The target was a transcriptional repressor from Variovorax sp. PDC80, possibly a single domain of the full protein. Its binding site was mostly helical, with hydrophobic side chains bordered by charged and polar ones.

Target sequence: MRHAVRTRTDPRHVPLELEILAESARNRSVAKFFQRADRAIHEKIEGVVEAIPSARGLSAAELEATIDVIVAMSDGLVFRAVGNPKMNKEEVGKVMQRVVRFLVEDRKS

Starting design, an 85-residue minibinder: SEAEELKEEAKELKEELKEALKEFKEFKKSGEKGDKEKKKKLKNKLYKIFIEILILLYNPAYSEVAKEIDDLDELADVARVALNN

In silico complex, binder last:
Amino acid sequence: MRHAVRTRTDPRHVPLELEILAESARNRSVAKFFQRADRAIHEKIEGVVEAIPSARGLSAAELEATIDVIVAMSDGLVFRAVGNPKMNKEEVGKVMQRVVRFLVEDRKS
Amino acid sequence: SEAEELKEEAKELKEELKEALKEFKEFKKSGEKGDKEKKKKLKNKLYKIFIEILILLYNPAYSEVAKEIDDLDELADVARVALNN
Repeated sequence: MRHAVRTRTDPRHVPLELEILAESARNRSVAKFFQRADRAIHEKIEGVVEAIPSARGLSAAELEATIDVIVAMSDGLVFRAVGNPKMNKEEVGKVMQRVVRFLVEDRKS
Repeated sequence: SEAEELKEEAKELKEELKEALKEFKEFKKSGEKGDKEKKKKLKNKLYKIFIEILILLYNPAYSEVAKEIDDLDELADVARVALNN
């Protein structure tokens, strides 16, 4: 999570991320590349989450949705960097880590 | 090692980006600059490379290869600006 916060809010990268997203929304060829990359990232995160013993109670549908929420949270950092450039990245990273831990490890039985 | 693999990937993307940007710039200078299909094809090629760069940046080992990525980021920004002109 700390790497995602620093990378996704880095002013050197934010314009590139925003332009890729905007172009993907209006260009089917670019959208296909973006969707392929998204699936690859999703598969990597899935592999990491599946290795955690507490995740074994998740159905395939629950796991996929959990990963979508985690990715959506990380994607939203790009918007936050534009909307709040003075954002406390260290504190945000700590809170995001807690949320991810709750979603994967600290679920109700 | 994963850091060395990432370093090599960054170098490969930089070379791909250089070649694609050169091709796009030559297209803009040529008598073909009114060819919408060729322009779209070159633009899509650049965006594919941009997406691959983003994937590289998401790797947690990125911090170990930050110097190689700095050059790639700078070139990507030049290419992004060129696309919008």

The binder's second helix lay across the target's Leu16, Ile20, Val30, Phe33 and Phe34, while its third helix met the target's Arg12, His13 and Glu19. Each trial altered the parent, meaning the best design up to that point. The structures and binding effects, however plausible, were all computed rather than measured.

## Trial 1: Ile55Val and Tyr58Gln

On the binder's second helix, Ile55 rested against target Ala37, while Tyr58 hydrogen-bonded to target Arg8 and Glu17 and touched Ile41. In silico, Ile55Val with Tyr58Gln raised affinity, and this design became the parent.

Valine kept the Ala37 contact, whereas glutamine only grazed target His3, Arg8 and Ile41. The contacts did not explain the gain, since hydrogen bonds were lost, and neither substitution was tested alone.

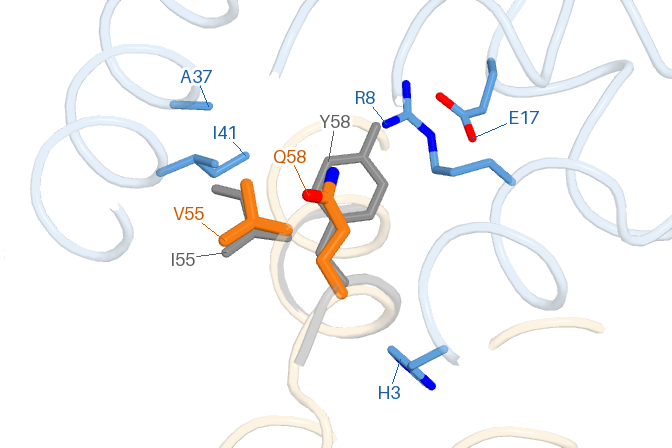
Tyr58Gln and Ile55Val near target Arg8, Glu17, Ala37 and Ile41, with old side chains gray, new ones orange and target residues blue. The close-ups each come from a single predicted structure, whose polar contacts are dashed; the text counts only contacts that most of the models share.

## Trial 2: Lys40Arg and Gln58Met

Next came Lys40Arg and Gln58Met, both on the second helix. Lys40 had only brushed target Asn27, and Gln58 sat loosely by target His3, Arg8 and Ile41. The pair did not appreciably change predicted binding, so the parent stayed.

Arginine skimmed target Ser29, and methionine settled against Arg8. Position 58 apparently accepted a flexible side chain of glutamine's length, polar or not.

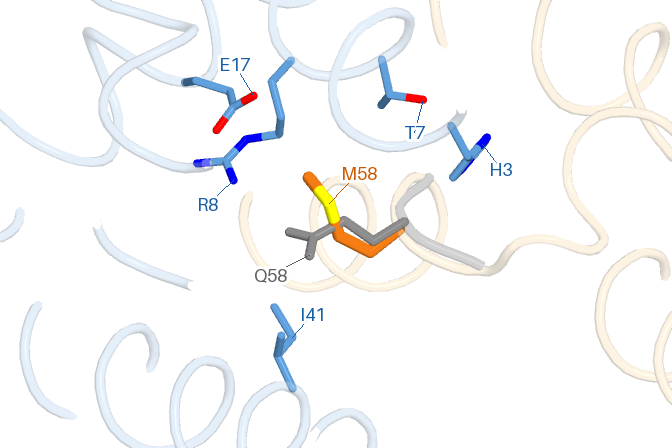
Gln58Met beside target His3, Thr7, Arg8, Glu17 and Ile41.

## Trial 3: Phe50Leu and Ala76Val

Binder Phe50, on the second helix, contacted target Leu16 and Ile20, while Ala76, on the third, scarcely reached Leu16. Phe50Leu with Ala76Val gave a better predicted binder, and both were carried forward.

Both new side chains pressed on target Leu16, as did binder Leu54. The binder's loop gained contacts with target His3 and Thr7, although its Lys43 lost a salt bridge to target Glu23. A snugger aliphatic enclosure of Leu16 may have outweighed the losses.

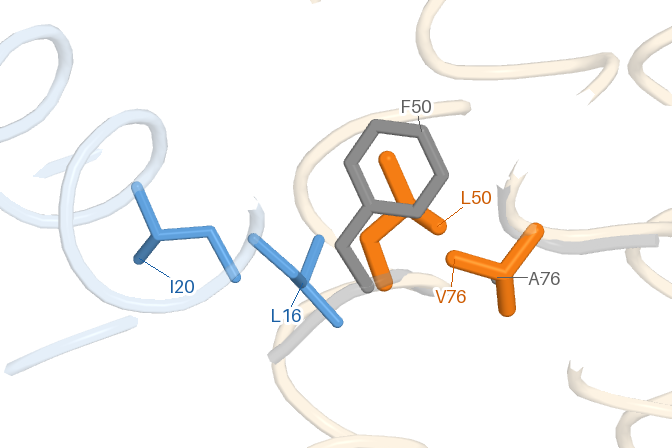
Phe50Leu and Ala76Val with target Leu16 and Ile20.

## Trial 4: Asp73Arg and Arg80Leu

This trial examined two third-helix substitutions. Asp73 had formed a salt bridge with target Arg12 and a hydrogen bond with His13, while Arg80 lay along target Pro15 and Leu16 and paired with Glu19. Modelled binding was essentially unaffected, and the parent was kept.

Arg73 touched target Arg12 despite their like charges. Leu80 covered target Pro15, Leu16 and Glu19, and binder Tyr47 and Asn84 gained hydrogen bonds to Glu19, perhaps offsetting the lost salt bridges.

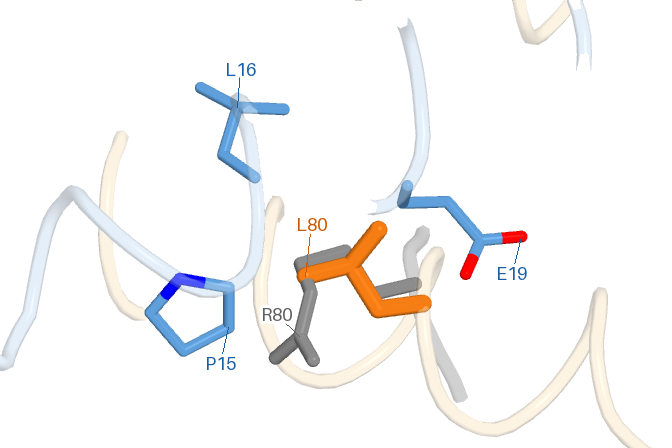
Arg80Leu beside target Pro15, Leu16 and Glu19.

## Trial 5: Asn44Tyr and Asp73Glu

Binder Asn44, on the second helix, hydrogen-bonded to target Asn27, and Asp73 engaged target Arg12 and His13. By computation, Asn44Tyr with Asp73Glu lowered affinity, and the pair was dropped.

Tyrosine lay against target Ser29 and Val30 without the hydrogen bond, whereas glutamate preserved aspartate's polar interactions. Losing the bond to Asn27 was therefore a plausible cause, though the longer acid may also have carried a cost.

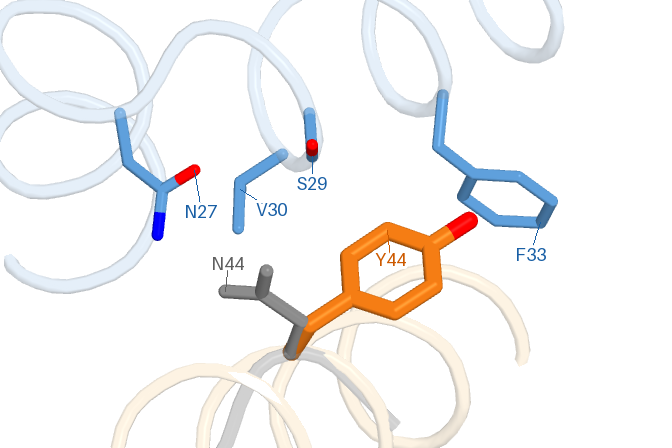
Asn44Tyr among target Asn27, Ser29, Val30 and Phe33.

## Trial 6: Tyr47Trp and Leu54Met

Tyr47Trp and Leu54Met fell in the central stretch of the interface, on the second helix. Tyr47 had touched target Glu23 and Val30, and Leu54 target Leu16, Glu17 and Ile20. Together they helped predicted binding, giving a new parent.

The larger indole ring added target Glu19 and Ile20, while methionine exchanged Leu16 for Phe34. Binder Tyr62 also gained a hydrogen bond to target Asp10. Fuller coverage around Ile20 was a likely reason, though this trial could not divide the credit.

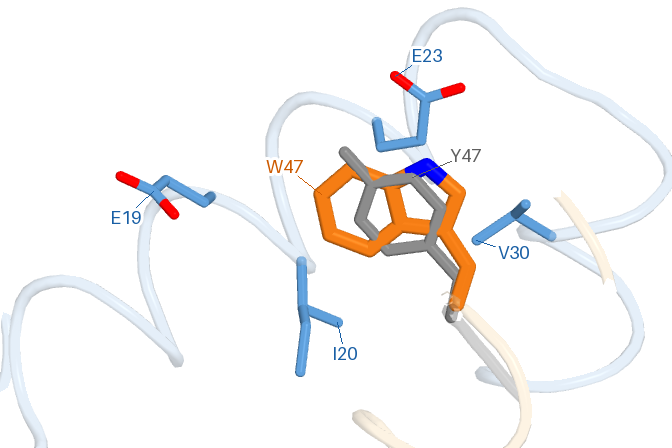
Tyr47Trp with target Glu19, Ile20, Glu23 and Val30.

## Trial 7: Ile51Leu and Asp73Ser

Binder Ile51 sat against target Ile20, Phe33 and Phe34, and Asp73 bonded to target Arg12 and His13. Ile51Leu with Asp73Ser made a worse binder in the model and was not kept.

Leucine met the same hydrophobic partners. Serine retained the hydrogen bond to His13 but could not form the salt bridge. Since that bridge had been lost without net harm in trial 4, the altered branching at position 51 may have contributed.

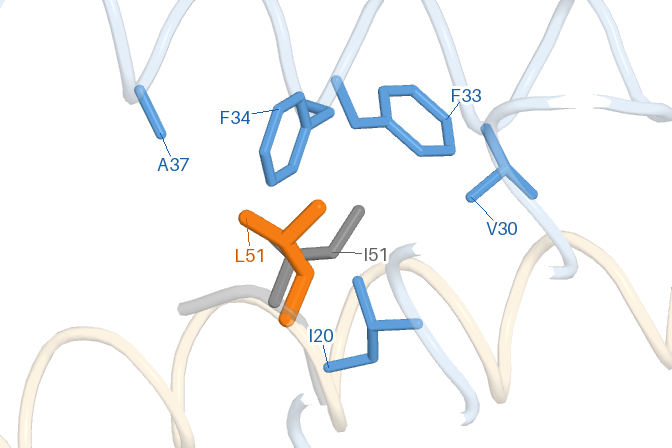
Ile51Leu among target Ile20, Val30, Phe33, Phe34 and Ala37.

## Trial 8: Gln58Thr and Arg80Asn

Here two shortened side chains were examined. In this parent, Gln58 leaned on target Arg8, while Arg80 lay over target Leu16 and formed a salt bridge with Glu19. Predicted binding was greatly diminished, and the parent stood.

Threonine hardly reached target Thr7 and Arg8, and asparagine made only glancing contact with Glu19. Both were probably too short, loosening separate parts of the interface at once.

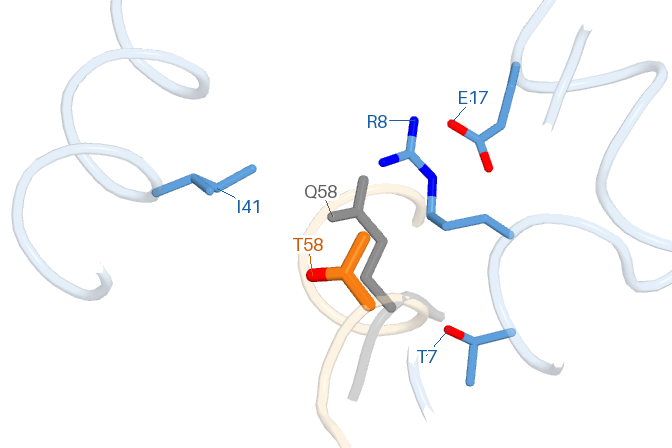
Gln58Thr near target Thr7, Arg8, Glu17 and Ile41.

## Trial 9: Tyr62Glu and Arg80Lys

Tyr62, in the binder's loop, touched target Thr7 and His13 and hydrogen-bonded to Asp10. Binder Arg80 spanned target Leu16 and Glu19. In silico, Tyr62Glu with Arg80Lys left affinity about the same, and neither was adopted.

Glutamate kept only the Thr7 contact, and lysine touched Glu19 without a salt bridge. The polar bonds of both original residues thus appeared dispensable.

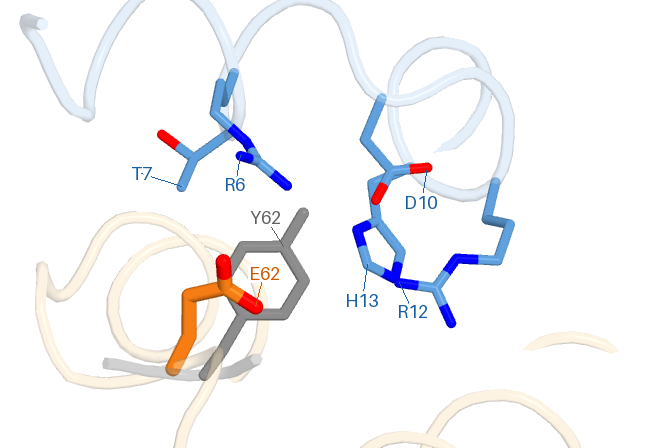
Tyr62Glu beside target Arg6, Thr7, Asp10, Arg12 and His13.

## Trial 10: Lys48Met and Ile53Ser

The next pair lay on the second helix, where Lys48 rested on target Phe33 and Ile53 had only marginal contact with target Leu16. The substitutions hurt predicted binding and were discarded.

Methionine still touched Phe33, serine made no lasting target contact, and binder Tyr62 lost its bond to target Asp10. These contacts explained little. Serine favors helices less than isoleucine does and might have weakened the binder's own fold.

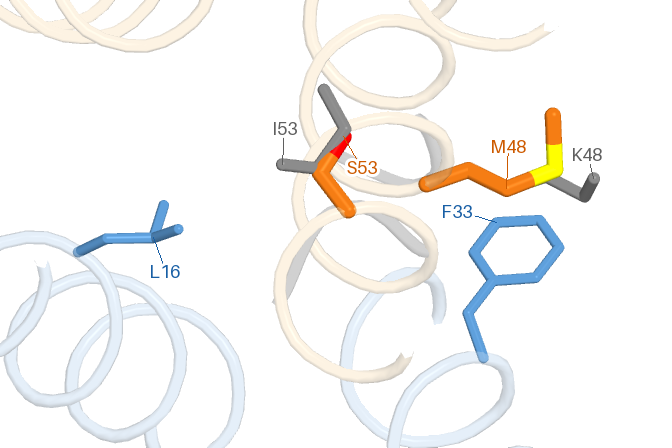
Lys48Met and Ile53Ser with target Leu16 and Phe33.

## Trial 11: Met54Lys and Tyr62His

Binder Met54 contacted target Glu17, Ile20 and Phe34, and Tyr62 met target Thr7, Asp10 and His13. Met54Lys with Tyr62His brought no real change in computed binding, so the parent remained.

Lysine lost Phe34 but kept Ile20 and formed a salt bridge with Glu17, close to the like charge of target Arg8. These effects may have cancelled. Histidine retained only Thr7.

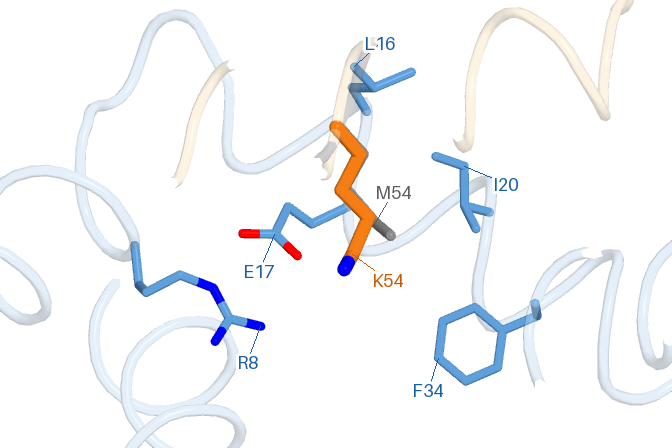
Met54Lys among target Arg8, Leu16, Glu17, Ile20 and Phe34.

## Trial 12: Lys48Val and Gln58Val

Valine was examined at two second-helix positions, replacing Lys48 against target Phe33 and Gln58 against target Arg8. Modelled binding was diminished, and the pair was set aside.

Both contacts survived, and Val58 added target Ile41, but the binder's loop lost interactions with target His3 and Asp10. Valine branches next to the backbone and suits helices relatively poorly, which may have shifted the helix and adjoining loop.

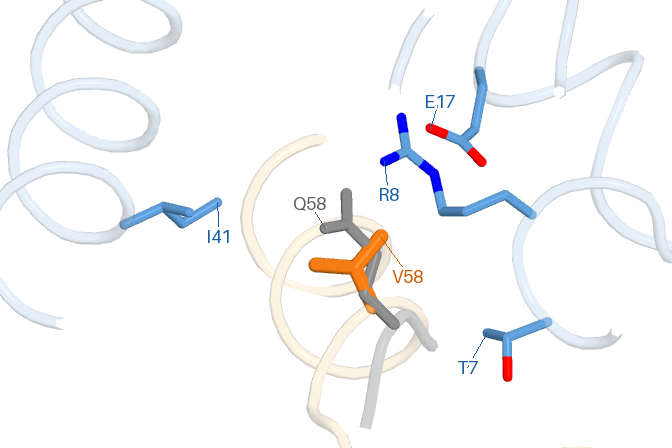
Gln58Val beside target Thr7, Arg8, Glu17 and Ile41.

## Trial 13: Lys48Tyr and Met54Phe

Binder Lys48 lay on target Phe33, and Met54 reached across target Glu17 and Ile20 to Phe34. Lys48Tyr with Met54Phe was predicted to lower affinity and went no further.

Tyrosine added target Val30, but phenylalanine missed Phe34. Binder Tyr62 lost target Thr7 and Asp10, and binder Asp70 lost its salt bridge to target Arg12. The rigid rings may have fitted less readily than the flexible chains they replaced.

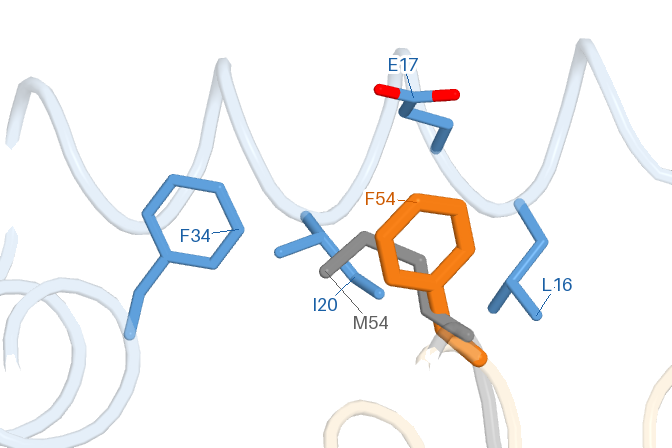
Met54Phe with target Leu16, Glu17, Ile20 and Phe34.

## Trial 14: Leu6Val and Trp47Tyr

Leu6Val altered a first-helix residue with no persistent target contact, while Trp47Tyr reverted the ring covering target Glu19, Ile20, Glu23 and Val30. The pair made little difference to predicted binding, and the parent kept its leucine and tryptophan.

Tyrosine again touched only Glu23 and Val30. Tryptophan's extra reach therefore seemed inessential, hinting that Leu54Met had mattered in trial 6, although Leu6Val blurred that comparison.

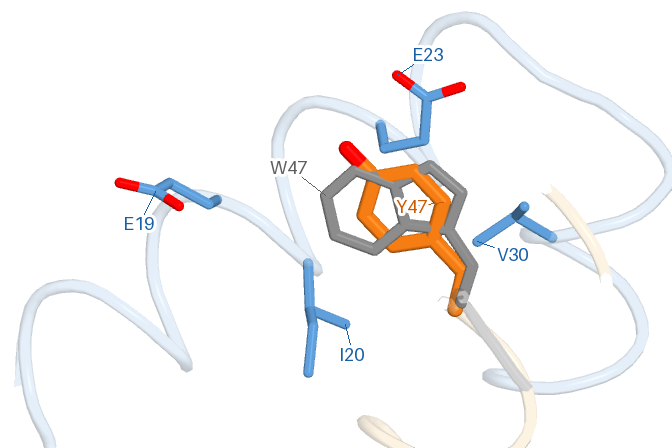
Trp47Tyr beside target Glu19, Ile20, Glu23 and Val30.

## Trial 15: Leu57Asn and Tyr62His

Binder Leu57, near the end of the second helix, shared target His13 with Tyr62, which also met target Thr7 and Asp10. For Leu57Asn with Tyr62His, the prediction was roughly unchanged binding, and the parent was retained.

Asparagine stayed against His13, while the new histidine touched only Thr7. This edge of the interface seemed to tolerate a polar residue of about leucine's size.

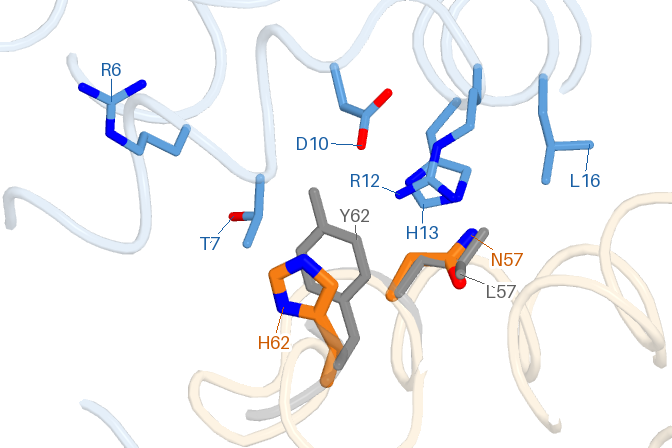
Tyr62His and Leu57Asn near target Thr7, Asp10, His13 and Leu16.

## Trial 16: Asp73Gln and Val76Ser

This trial concerned the third helix, where Asp73 bonded to target Arg12 and His13 and Val76 abutted target Leu16. Computed binding was weakened by the two substitutions, and neither was kept.

Glutamine touched Arg12 without either polar bond, and serine had no stable target contact. Uncovering hydrophobic Leu16 was a plausible cost, consistent with trial 3, though the lost bonds may have added to it.

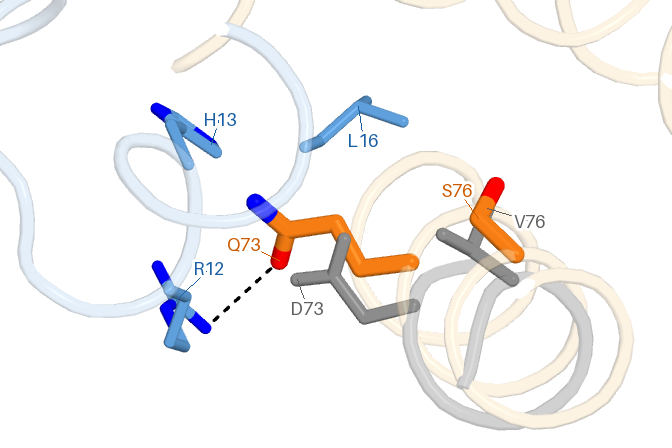
Asp73Gln and Val76Ser with target Arg12, His13 and Leu16.

## Trial 17: Leu57Ala and Arg80Gln

Binder Leu57 touched target His13, and Arg80 lay across target Leu16 and paired with Glu19. In silico, Leu57Ala with Arg80Gln reduced affinity, leaving the parent in place.

Both new residues kept those partners, with a hydrogen bond replacing the salt bridge to Glu19. However, binder Tyr62 and Asp70 lost interactions with target Thr7, Asp10 and Arg12. Similar losses had been tolerated in trial 14, so alanine's smaller surface or glutamine's shorter reach may have mattered more.

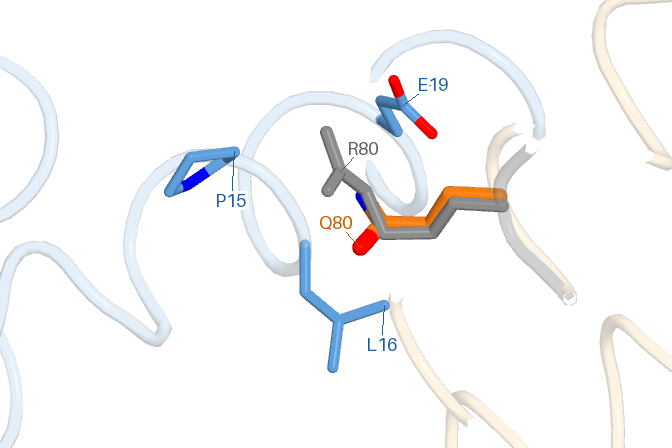
Arg80Gln near target Pro15, Leu16 and Glu19.

## Trial 18: Trp47Phe and Arg80Tyr

Trp47Phe and Arg80Tyr both bordered target Glu19. Trp47 also covered target Ile20, Glu23 and Val30, and Arg80 target Leu16. The pair hurt modelled binding and was dropped.

Phenylalanine kept tryptophan's partners, while tyrosine added target Pro15 but gave up the salt bridge. Binder Met54 moved from target Ile20 and Phe34 to Leu16, suggesting that the second helix sat less favorably on the hydrophobic patch.

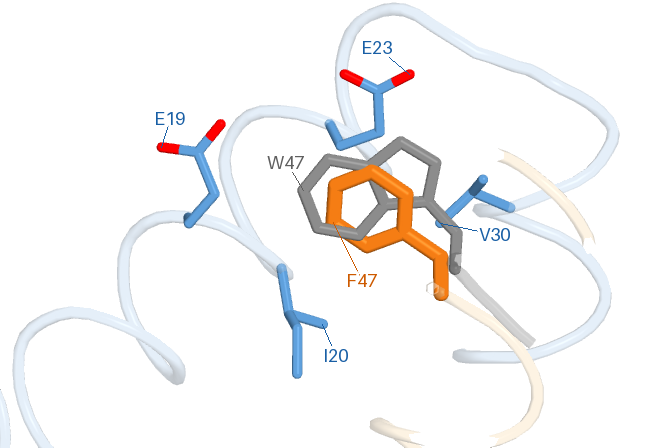
Trp47Phe among target Glu19, Ile20, Glu23 and Val30.

## Trial 19: Leu50Thr and Gln58Leu

Binder Leu50 pressed on target Leu16, and Gln58 on target Arg8. Leu50Thr with Gln58Leu produced a far worse predicted binder, which was not carried forward.

Threonine scarcely reached Leu16. Leu58 touched target Thr7 and Arg8 and made a backbone hydrogen bond with His3, but binder Met54 again left target Ile20 and Phe34. The added peripheral contacts probably could not make up for poorer packing at the center.

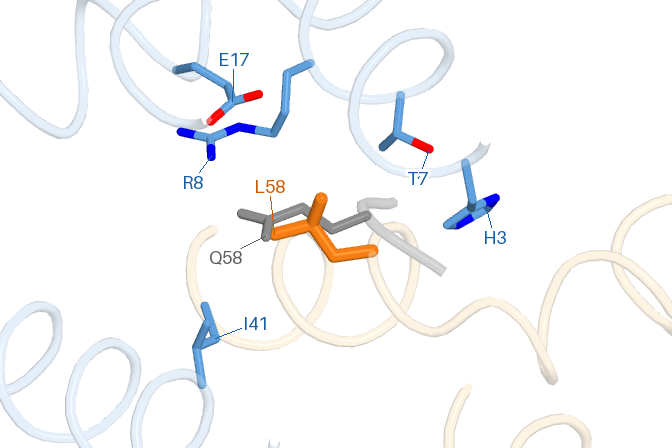
Gln58Leu with target His3, Thr7, Arg8, Glu17 and Ile41.

## The resulting design

The best design overall came from trial 6 and carried Tyr47Trp, Phe50Leu, Leu54Met, Ile55Val, Tyr58Gln and Ala76Val. It was predicted to bind far better than the starting design, and its interface was modelled with confidence.

Final sequence: SEAEELKEEAKELKEELKEALKEFKEFKKSGEKGDKEKKKKLKNKLWKILIEIMVLLQNPAYSEVAKEIDDLDELVDVARVALNN

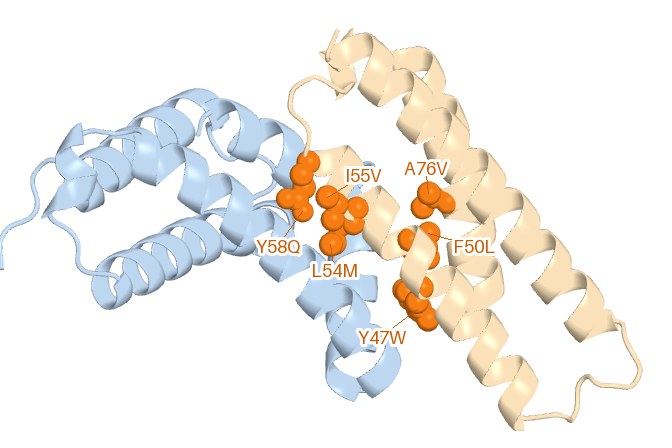
The final complex, with the target pale blue, the binder pale orange and the side chains that differ from the start as orange spheres.

## What the predictions favored

The predictions favored close, largely aliphatic packing over the target's Leu16, Ile20, Phe33 and Phe34, although paired substitutions left each positional preference an inference. Binder Leu50 and Val76 flanked target Leu16, while Ile51 and Met54 covered target Ile20 and Phe34. Binder position 54 suited a long, flexible chain, with lysine tolerated, and position 47 accepted tryptophan or tyrosine.

Around that center, the favored binder had Asn44 bonded to target Asn27, Lys48 on target Phe33, and glutamine or methionine at 58 beside target Arg8. Aspartate at 73 suited target Arg12 and His13, though its charge was not indispensable. Position 80 accepted arginine, lysine or leucine, suggesting that a hydrocarbon stretch reaching target Glu19 mattered more than a salt bridge. Loop position 62 was permissive, and position 57 took leucine or asparagine.

The predictions argued against small polar residues at binder positions 50, 53 and 76, against threonine, valine or leucine at 58, and against new aromatic rings at 44, 48, 54 and 80. The largest predicted losses came when a side chain at 50 or 80 became too short to pack against the target while glutamine at 58 was also replaced.